Varying an antibody Fv against an anti-anti-sigma factor

The starting design is an antibody Fv modeled against a mostly helical surface of an anti-anti-sigma factor from Actinomycetes. The structures are computed, so every effect on binding described here is a prediction, not a measurement.

Target sequence: MASVSEPPSTPFEVHRDRVDPHTVHLVGELDLATRDLLAAALSEAARPGHDLVVDCSQLDFIDASGISVLVHAAGMLGEGRLRLTSLRPGPAELIDLLDLPATVPNLCRDGSTR

Starting design: VH: QVQLQQSDAELVKPGASVKISCKASGYTFADHSIHWAKQKPEQGLEWIGYISLKYDSIKYNEKFKGKATLTADKSSSTAYMQLNSLTSEDSAVYFCKRNLKDHWGQGTTLTVSS VL: DIQMTQSPASLSVSVGETVTITCRASENVEIFLAWYQQKQGKSPQLLVYAASTLADGVPSRFSGSGSGTQYSLKINSLQSEDFGSYYCQHGYRPPFTFGGGTRLEIK

Backbone model:
Amino acid sequence: MASVSEPPSTPFEVHRDRVDPHTVHLVGELDLATRDLLAAALSEAARPGHDLVVDCSQLDFIDASGISVLVHAAGMLGEGRLRLTSLRPGPAELIDLLDLPATVPNLCRDGSTR
Amino acid sequence: QVQLQQSDAELVKPGASVKISCKASGYTFADHSIHWAKQKPEQGLEWIGYISLKYDSIKYNEKFKGKATLTADKSSSTAYMQLNSLTSEDSAVYFCKRNLKDHWGQGTTLTVSS
Amino acid sequence: DIQMTQSPASLSVSVGETVTITCRASENVEIFLAWYQQKQGKSPQLLVYAASTLADGVPSRFSGSGSGTQYSLKINSLQSEDFGSYYCQHGYRPPFTFGGGTRLEIK
């Protein structure tokens, strides 16, 4: 009785924080098929000159196409910073592989020192 | 100052194996990755793979799986690449480099000759 | 695998001229594009990363541009020390392939 309208899993969700309008929470897998959801959410949450917090505690997977959305969002902030928090080992490894903090100066992550 | 010191040039016979070393200094070896590349005059540069010391992971270009084996010794801050079953097509200069786009070693020339 | 098509393969130019070298990627590589300079007998050295950001210590006569699948390295007012080979490399996903290279010869 399975319906073609309900796939077995939802690969990615983005949730705005209940208190801070500049914080979003990522859940699941971020890739080419799902990155537009994040792009839309970050466009709504981003405000030039303000920090944007991206909680990655429930982010299971990200590829370079997902990273590019974060890079674009960081560009929208001007002097504000995009902060990645609570990265899991898989996504953290990709960020280090791409040398992202050196590539995008206003993108920060947990454990980084100024 | 970051330095990657590679082992000396090798002259070997077809069918043999060789192990090229890459000794790192001037930074925390365990926090970074070592990438390897092959350069032939008529074929340019080819990316072989990396070994991440931070995440204890290895990734190969499929073209080099079975040909190259990447290892590292954190206690001596040295990465290694072993090349097996050598043929004249393996004659090239091999470079190690820190991370994807950072500092390069001086290169190790491998000549496979009967 | 993402293919990088670099042109021209070689160029002979005089000191003071302006040169443009191009790379075309078979797929969108976003901003993840680097340029290297390699002098004869030496290892490559980073010139540009993130498509347009100059690496530390690189003279301002070098500039990178492009996005998507089309990228360029421009060298204004060539100096005698600029001869050598130039390579692009994408950093989008493994394998991180290089362009075929451009040999720049100074007349």

H: and L: mark the antibody's heavy and light chains, each numbered sequentially, and residues without a prefix belong to the target.

In CDR-H2, H:Tyr50 and H:Ser57 hydrogen-bond to Glu93, H:Lys54 forms a salt bridge with Asp96, and H:Tyr55 lies across Ala92, Glu93 and Asp96. From CDR-H3, H:Lys101 reaches Asp99 and the backbone of Leu98. The light chain sets L:Phe32 against Ile67 and Leu98, L:Phe96 against Leu97, L:Tyr92 against Ala64 and Ser65, and L:Tyr49 against Thr103, while L:Glu30 pairs with Arg35.

1. H:His32 to Lys with H:Leu100 to Gly scores above the starting design. The histidine had no steady contact and the leucine only grazed Leu97, while both replacements sit at the edge of Asp99. H:Lys101 loses its salt bridge to Asp99, but H:Asn99 now rests on Leu97 and hydrogen-bonds to the backbone of Asp96 and Leu97. Glycine may let CDR-H3 settle closer, though the lysine could also contribute. This becomes the working design.

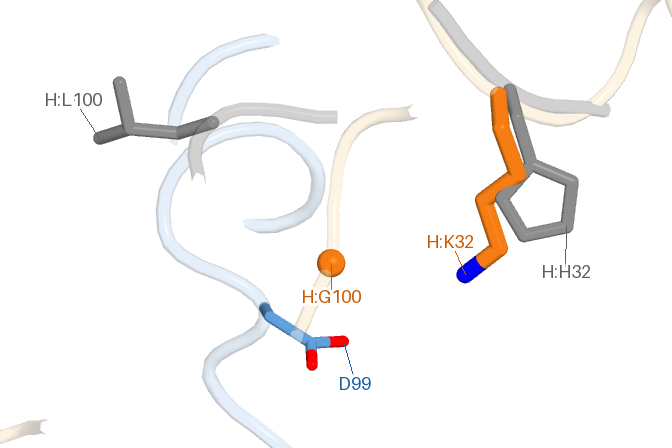
H:Leu100 to Gly and H:His32 to Lys near Asp99, with the old binder laid onto the new pose, old side chains gray, new ones orange and target residues blue. Throughout, dashed lines are the polar contacts of just the one model drawn; the description keeps to bonds found in a majority of the models.

2. H:Asn99 to Tyr with L:Phe96 to Leu comes out far behind in the prediction. Both original residues lay against Leu97, and the variant has no reliable placement on the target. Tyrosine may be too bulky to reproduce the asparagine's backbone hydrogen bonds, and leucine offers less surface than a phenyl ring. Neither change is kept.

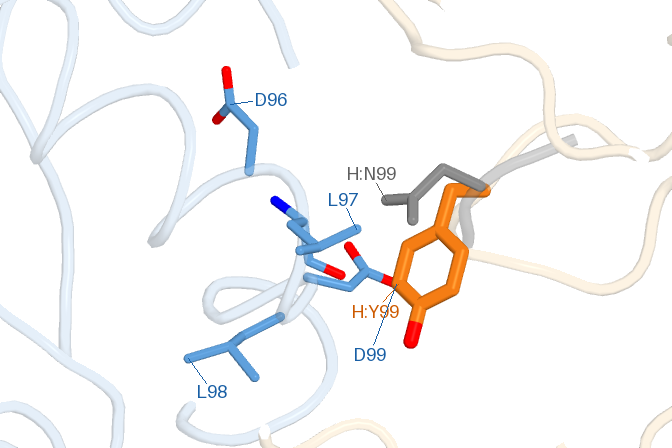
H:Asn99 to Tyr, with target residues Asp96, Leu97, Leu98 and Asp99.

3. H:Tyr55 to Ile with L:Phe32 to Leu is predicted to be very harmful, and the binding position becomes uncertain. The tyrosine hydrogen-bonded to Asp96 and the Ala92 backbone, which an isoleucine side chain cannot do. The phenylalanine covered Ala64, Ile67 and Leu98. Greasy side chains alone seem not to replace this pair of rings.

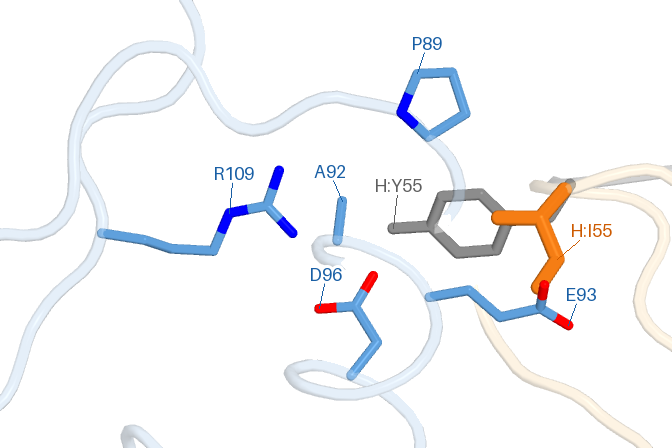
H:Tyr55 to Ile, laid onto the earlier pose near Ala92, Glu93 and Asp96.

4. L:Ala50 to His with L:Phe96 to Tyr scores above the working design. Histidine rests against Thr103, which alanine hardly reached, while the tyrosine touches Leu97 more lightly than phenylalanine did. The added contact in CDR-L2 is the more visible explanation, but the changes are not tested apart. Both carry forward.

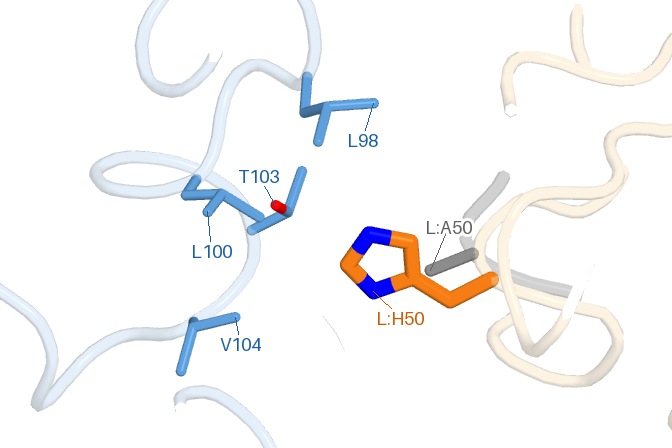
L:Ala50 to His, with target residues Leu98, Leu100, Thr103 and Val104.

5. H:Ser33 to Ala with L:Ala55 to Glu is predicted to be harmless, with no clear gain. Alanine skims Leu97 as serine did, and neither residue at L:55 holds a contact. Nearby, L:Tyr49 shifts from Thr103 to Ala102, and L:His50 picks up Leu100 and the Leu98 backbone. These shifts bring no net benefit, and the working design stays as it is.

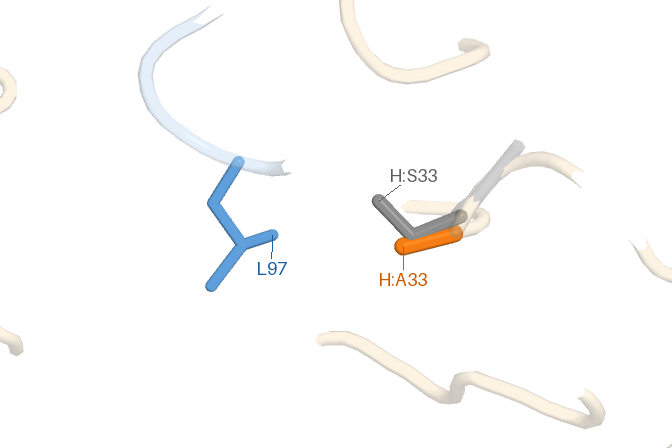
H:Ser33 to Ala beside the target's Leu97.

6. H:Ser52 to Arg with L:Tyr49 to Leu scores far below the working design. Arginine forms a salt bridge with Asp96, where serine only brushed Glu93, and CDR-H3 gains hydrogen bonds to Asp99. However, H:Tyr55 loses its bond to the Ala92 backbone, and the leucine makes only glancing contacts in place of the tyrosine's packing on Thr103. The new bonds apparently cannot make up for the disturbed fit.

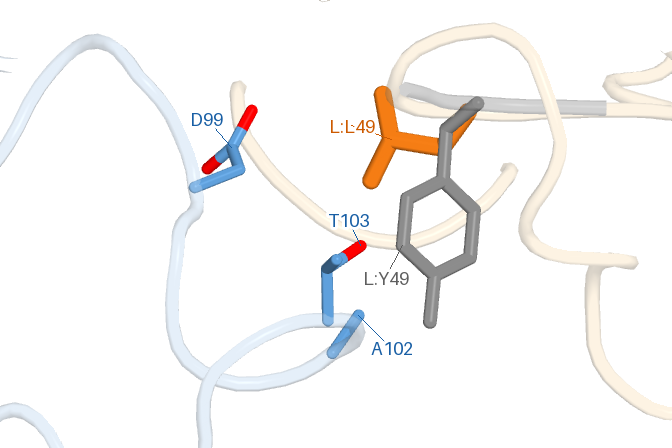
L:Tyr49 to Leu, with target residues Asp99, Ala102 and Thr103.

7. L:Gly91 to Asp with L:Tyr96 to Trp comes out ahead in the prediction. Light touches in CDR-L3 become firmer packing, with aspartate against Leu98 and tryptophan against Leu97. H:Lys32 also gains a salt bridge with Asp99, and H:Lys101 settles on Thr103. The broad indole ring suits an exposed leucine. Aspartate is a less obvious partner for one and may simply fill space. Both changes join the working design.

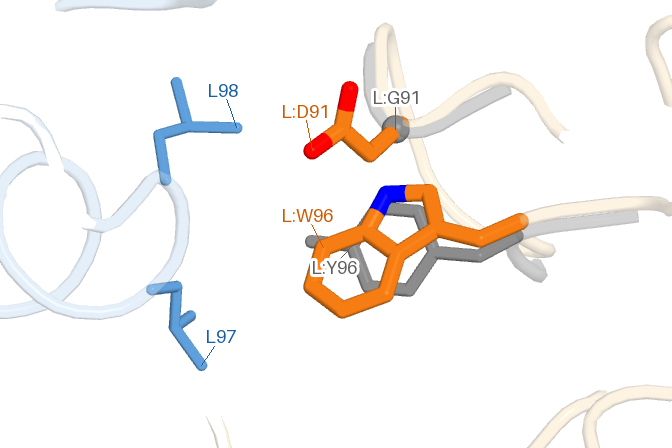
L:Tyr96 to Trp and L:Gly91 to Asp beside the target's Leu97 and Leu98.

8. With H:Lys54 to Leu and L:Phe32 to Pro, the variant is much less likely to bind, by the model, and finds no dependable pose. Leucine removes a positive charge near Arg109, but also gives up the salt bridge with Asp96. Proline removes the ring covering Ala64, Ile67 and Leu98 and may distort CDR-L1. Either loss could explain the result.

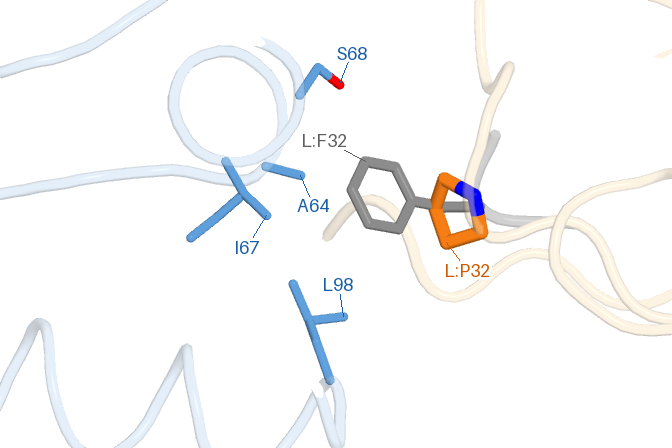
L:Phe32 to Pro, laid onto the earlier pose near Ala64, Ile67, Ser68 and Leu98.

9. H:Tyr50 to Arg with H:Ser57 to Pro falls far behind in the prediction. Both original side chains hydrogen-bonded to Glu93, and the tyrosine also leaned on Leu97. Arginine might look like a good match for a glutamate, but no convincing complex emerges. Losing both hydroxyls, losing the ring or constraining the backbone with proline could each be responsible.

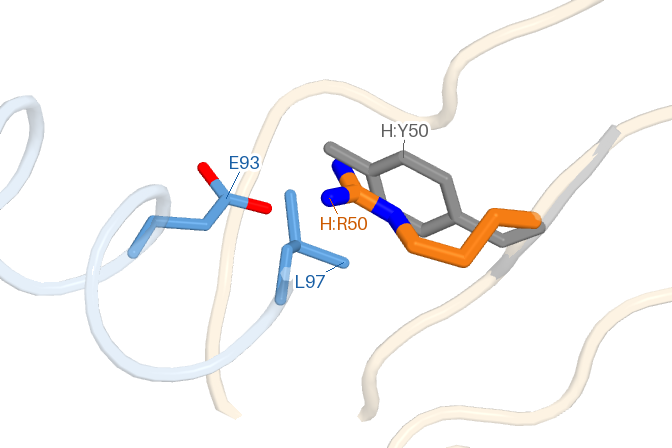
H:Tyr50 to Arg, laid onto the earlier pose near Glu93 and Leu97.

10. H:Asn99 to Lys with L:Tyr92 to Phe scores below the working design. Lysine stretches along Leu97, Leu98 and Asp99 but lacks the asparagine's backbone hydrogen bonds. Phenylalanine keeps Ala64 and loses Ser65, and H:Lys101 comes off Thr103. Together with variant 2, this suggests that a compact amide suits H:99, although the missing tyrosine hydroxyl may matter too.

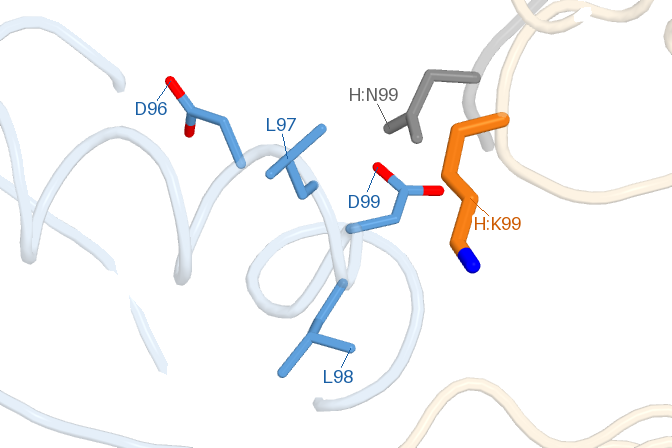
H:Asn99 to Lys, with target residues Asp96, Leu97, Leu98 and Asp99.

11. H:Gly100 to Arg with L:Phe32 to Ile is predicted to be strongly harmful, leaving the Fv without a well-defined position. Glycine sat at the margin of Asp99, and arginine may be too large there despite its complementary charge. Isoleucine, like leucine and proline before it, lacks the flat face that L:Phe32 presents to the target's hydrophobic patch.

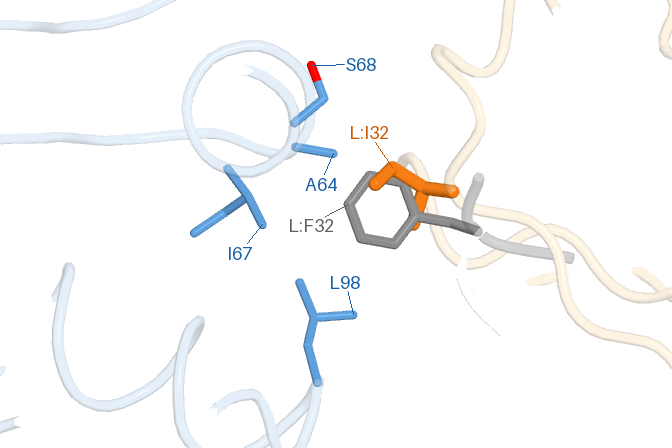
L:Phe32 to Ile, with target residues Ala64, Ile67, Ser68 and Leu98.

12. H:Ser33 to Asp with H:Ser52 to Gly scores far below the working design, and the model cannot place it with confidence. The serines made only faint contact, with Leu97 and Glu93 respectively, so lost contacts explain little. Since alanine was tolerated at H:33, a negative charge near this acidic helix is one suspect. A looser CDR-H2 is another.

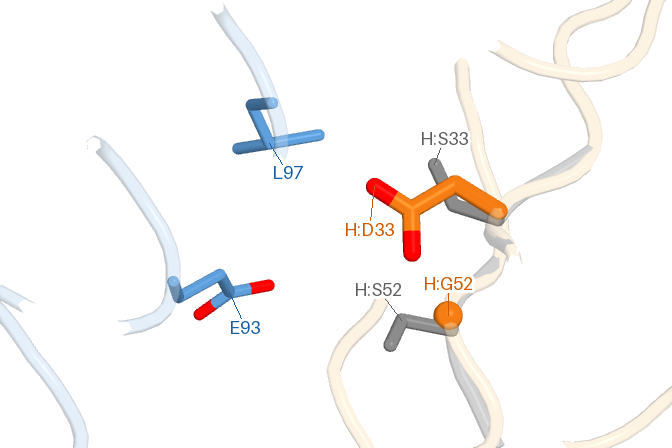
H:Ser33 to Asp and H:Ser52 to Gly, laid onto the earlier pose near Glu93 and Leu97.

13. H:Tyr50 to Lys with H:Tyr55 to His leaves the Fv far less likely to bind, by the model. No trustworthy pose remains. Between them, the tyrosines packed along the helix from Ala92 to Leu97 and hydrogen-bonded to it, with H:Tyr55 by now also bonding to Arg109. Lysine has no ring, and histidine may be too short to span the same partners.

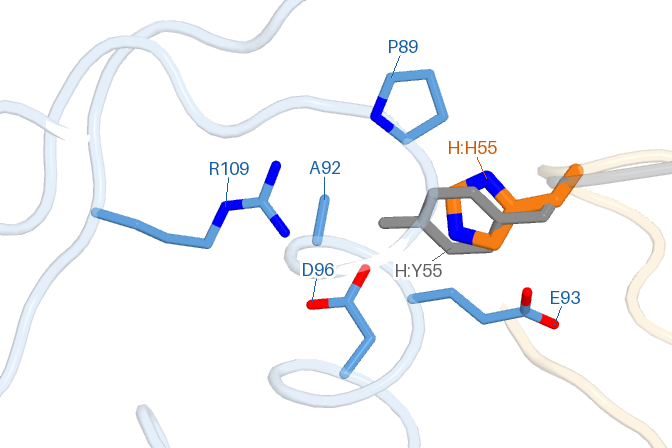
H:Tyr55 to His, laid onto the earlier pose near Ala92, Glu93, Asp96 and Arg109.

14. H:Tyr55 to Asn with L:Tyr92 to Leu comes out far behind in the prediction, with its docking unresolved. Asparagine can hydrogen-bond but lacks the reach and surface that tyrosine laid over Ala92, Glu93 and Asp96. Leucine removes the ring on Ala64 and Ser65, so both parts of the interface are probably weakened at once.

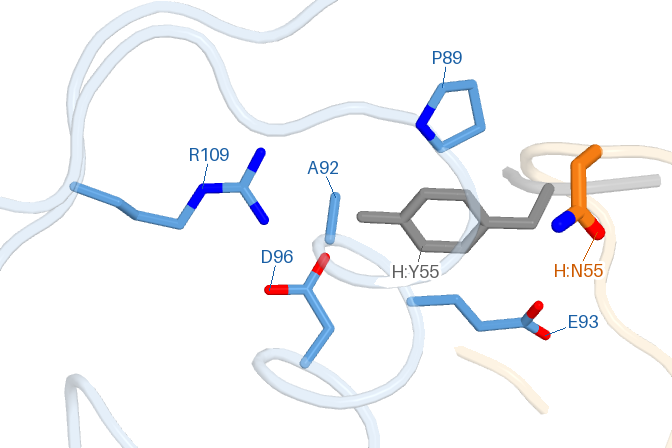
H:Tyr55 to Asn, laid onto the earlier pose near Ala92, Glu93, Asp96 and Arg109.

15. L:Glu30 to Arg with L:Tyr49 to Val is predicted to be harmful. Glutamate paired with Arg35 and hydrogen-bonded to Ser68. Arginine still packs there, but puts like charges side by side. Valine keeps contact with Thr103 and L:His50 gains hydrogen bonds, while the H:Lys32 salt bridge and the contacts of H:Tyr55 with Arg109 and H:Lys101 with Thr103 disappear. The charge reversal is a plausible cause, though not an isolated one.

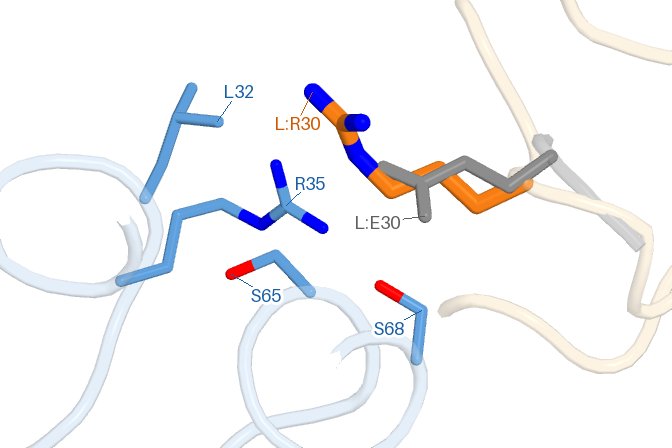
L:Glu30 to Arg, with target residues Leu32, Arg35, Ser65 and Ser68.

16. H:Gly100 to Ser with L:Asp91 to Ser scores below the working design. The serine at H:100 gains a hydrogen bond to Asp99, but H:Lys32 loses its salt bridge to that residue. The serine at L:91 scarcely reaches Leu98, and both H:Lys101 and L:Tyr49 leave Thr103. Small gains elsewhere do not appear to compensate, so glycine and aspartate stay.

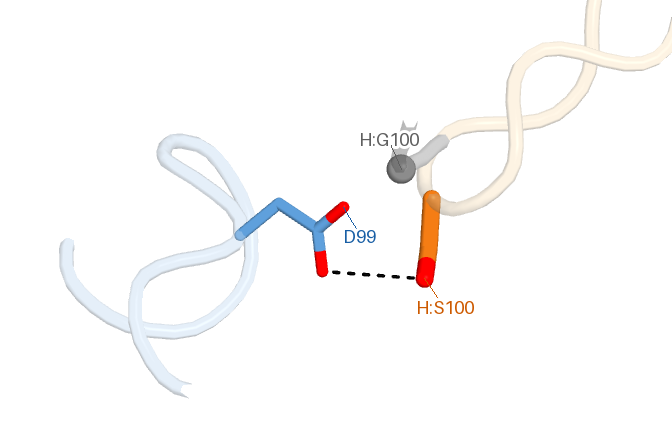
H:Gly100 to Ser beside the target's Asp99.

17. H:Tyr55 to Arg with L:Tyr92 to Arg is much less likely to bind, by the model, and yields no credible placement. At H:55, arginine could pair with Glu93 or Asp96, but it would also approach Arg109. At L:92, it replaces a ring resting on small, uncharged Ala64 and Ser65. Flexible charged chains seem poor substitutes for these tyrosines.

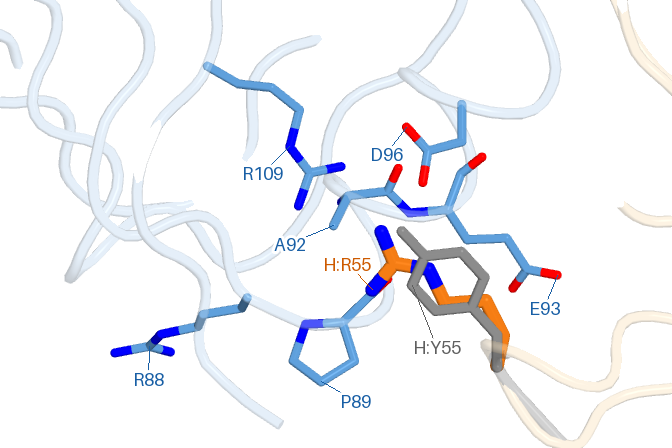
H:Tyr55 to Arg, laid onto the earlier pose near Arg88, Glu93, Asp96 and Arg109.

The best design overall is variant 7, which scores far above the start and has a confidently predicted interface. Its net changes are H:His32 to Lys, H:Leu100 to Gly, L:Ala50 to His, L:Gly91 to Asp and L:Phe96 to Trp.

Final design: VH: QVQLQQSDAELVKPGASVKISCKASGYTFADKSIHWAKQKPEQGLEWIGYISLKYDSIKYNEKFKGKATLTADKSSSTAYMQLNSLTSEDSAVYFCKRNGKDHWGQGTTLTVSS VL: DIQMTQSPASLSVSVGETVTITCRASENVEIFLAWYQQKQGKSPQLLVYHASTLADGVPSRFSGSGSGTQYSLKINSLQSEDFGSYYCQHDYRPPWTFGGGTRLEIK

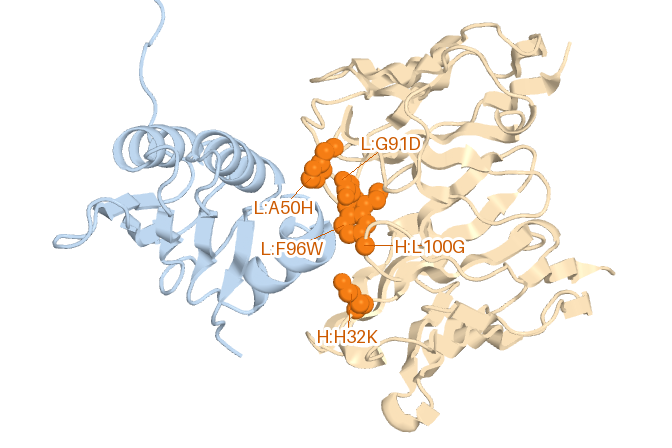
The whole final complex, with the target pale blue, the binder pale orange and side chains that differ from the start as orange spheres.

What does this target want from a binder? Because the changes came in pairs, preferences at single positions remain inferences. The predictions favor aromatic cover for the exposed hydrophobic residues: L:Phe32 over Ala64, Ile67 and Leu98, and L:Trp96 on Leu97. They favor tyrosines at H:50 and H:55, which both pack against and hydrogen-bond to the acidic helix, with H:Ser57 supporting Glu93. L:Tyr92 suits Ala64 and Ser65, and L:Tyr49 and L:His50 suit Thr103.

They also favor a compact CDR-H3, with H:Asn99 bonding to the target backbone beside H:Gly100, and enough side chain at L:91 to reach Leu98, as aspartate does. The preferred charge pairs are H:Lys32 with Asp99, H:Lys54 with Asp96 and L:Glu30 with Arg35.

The predictions argue against trading the interface rings for aliphatic or charged chains, crowding CDR-H3, placing a positive charge beside Arg35 or adding an acid at H:33. On this surface, they favor keeping a close fit over gaining an extra salt bridge or hydrogen bond at its expense.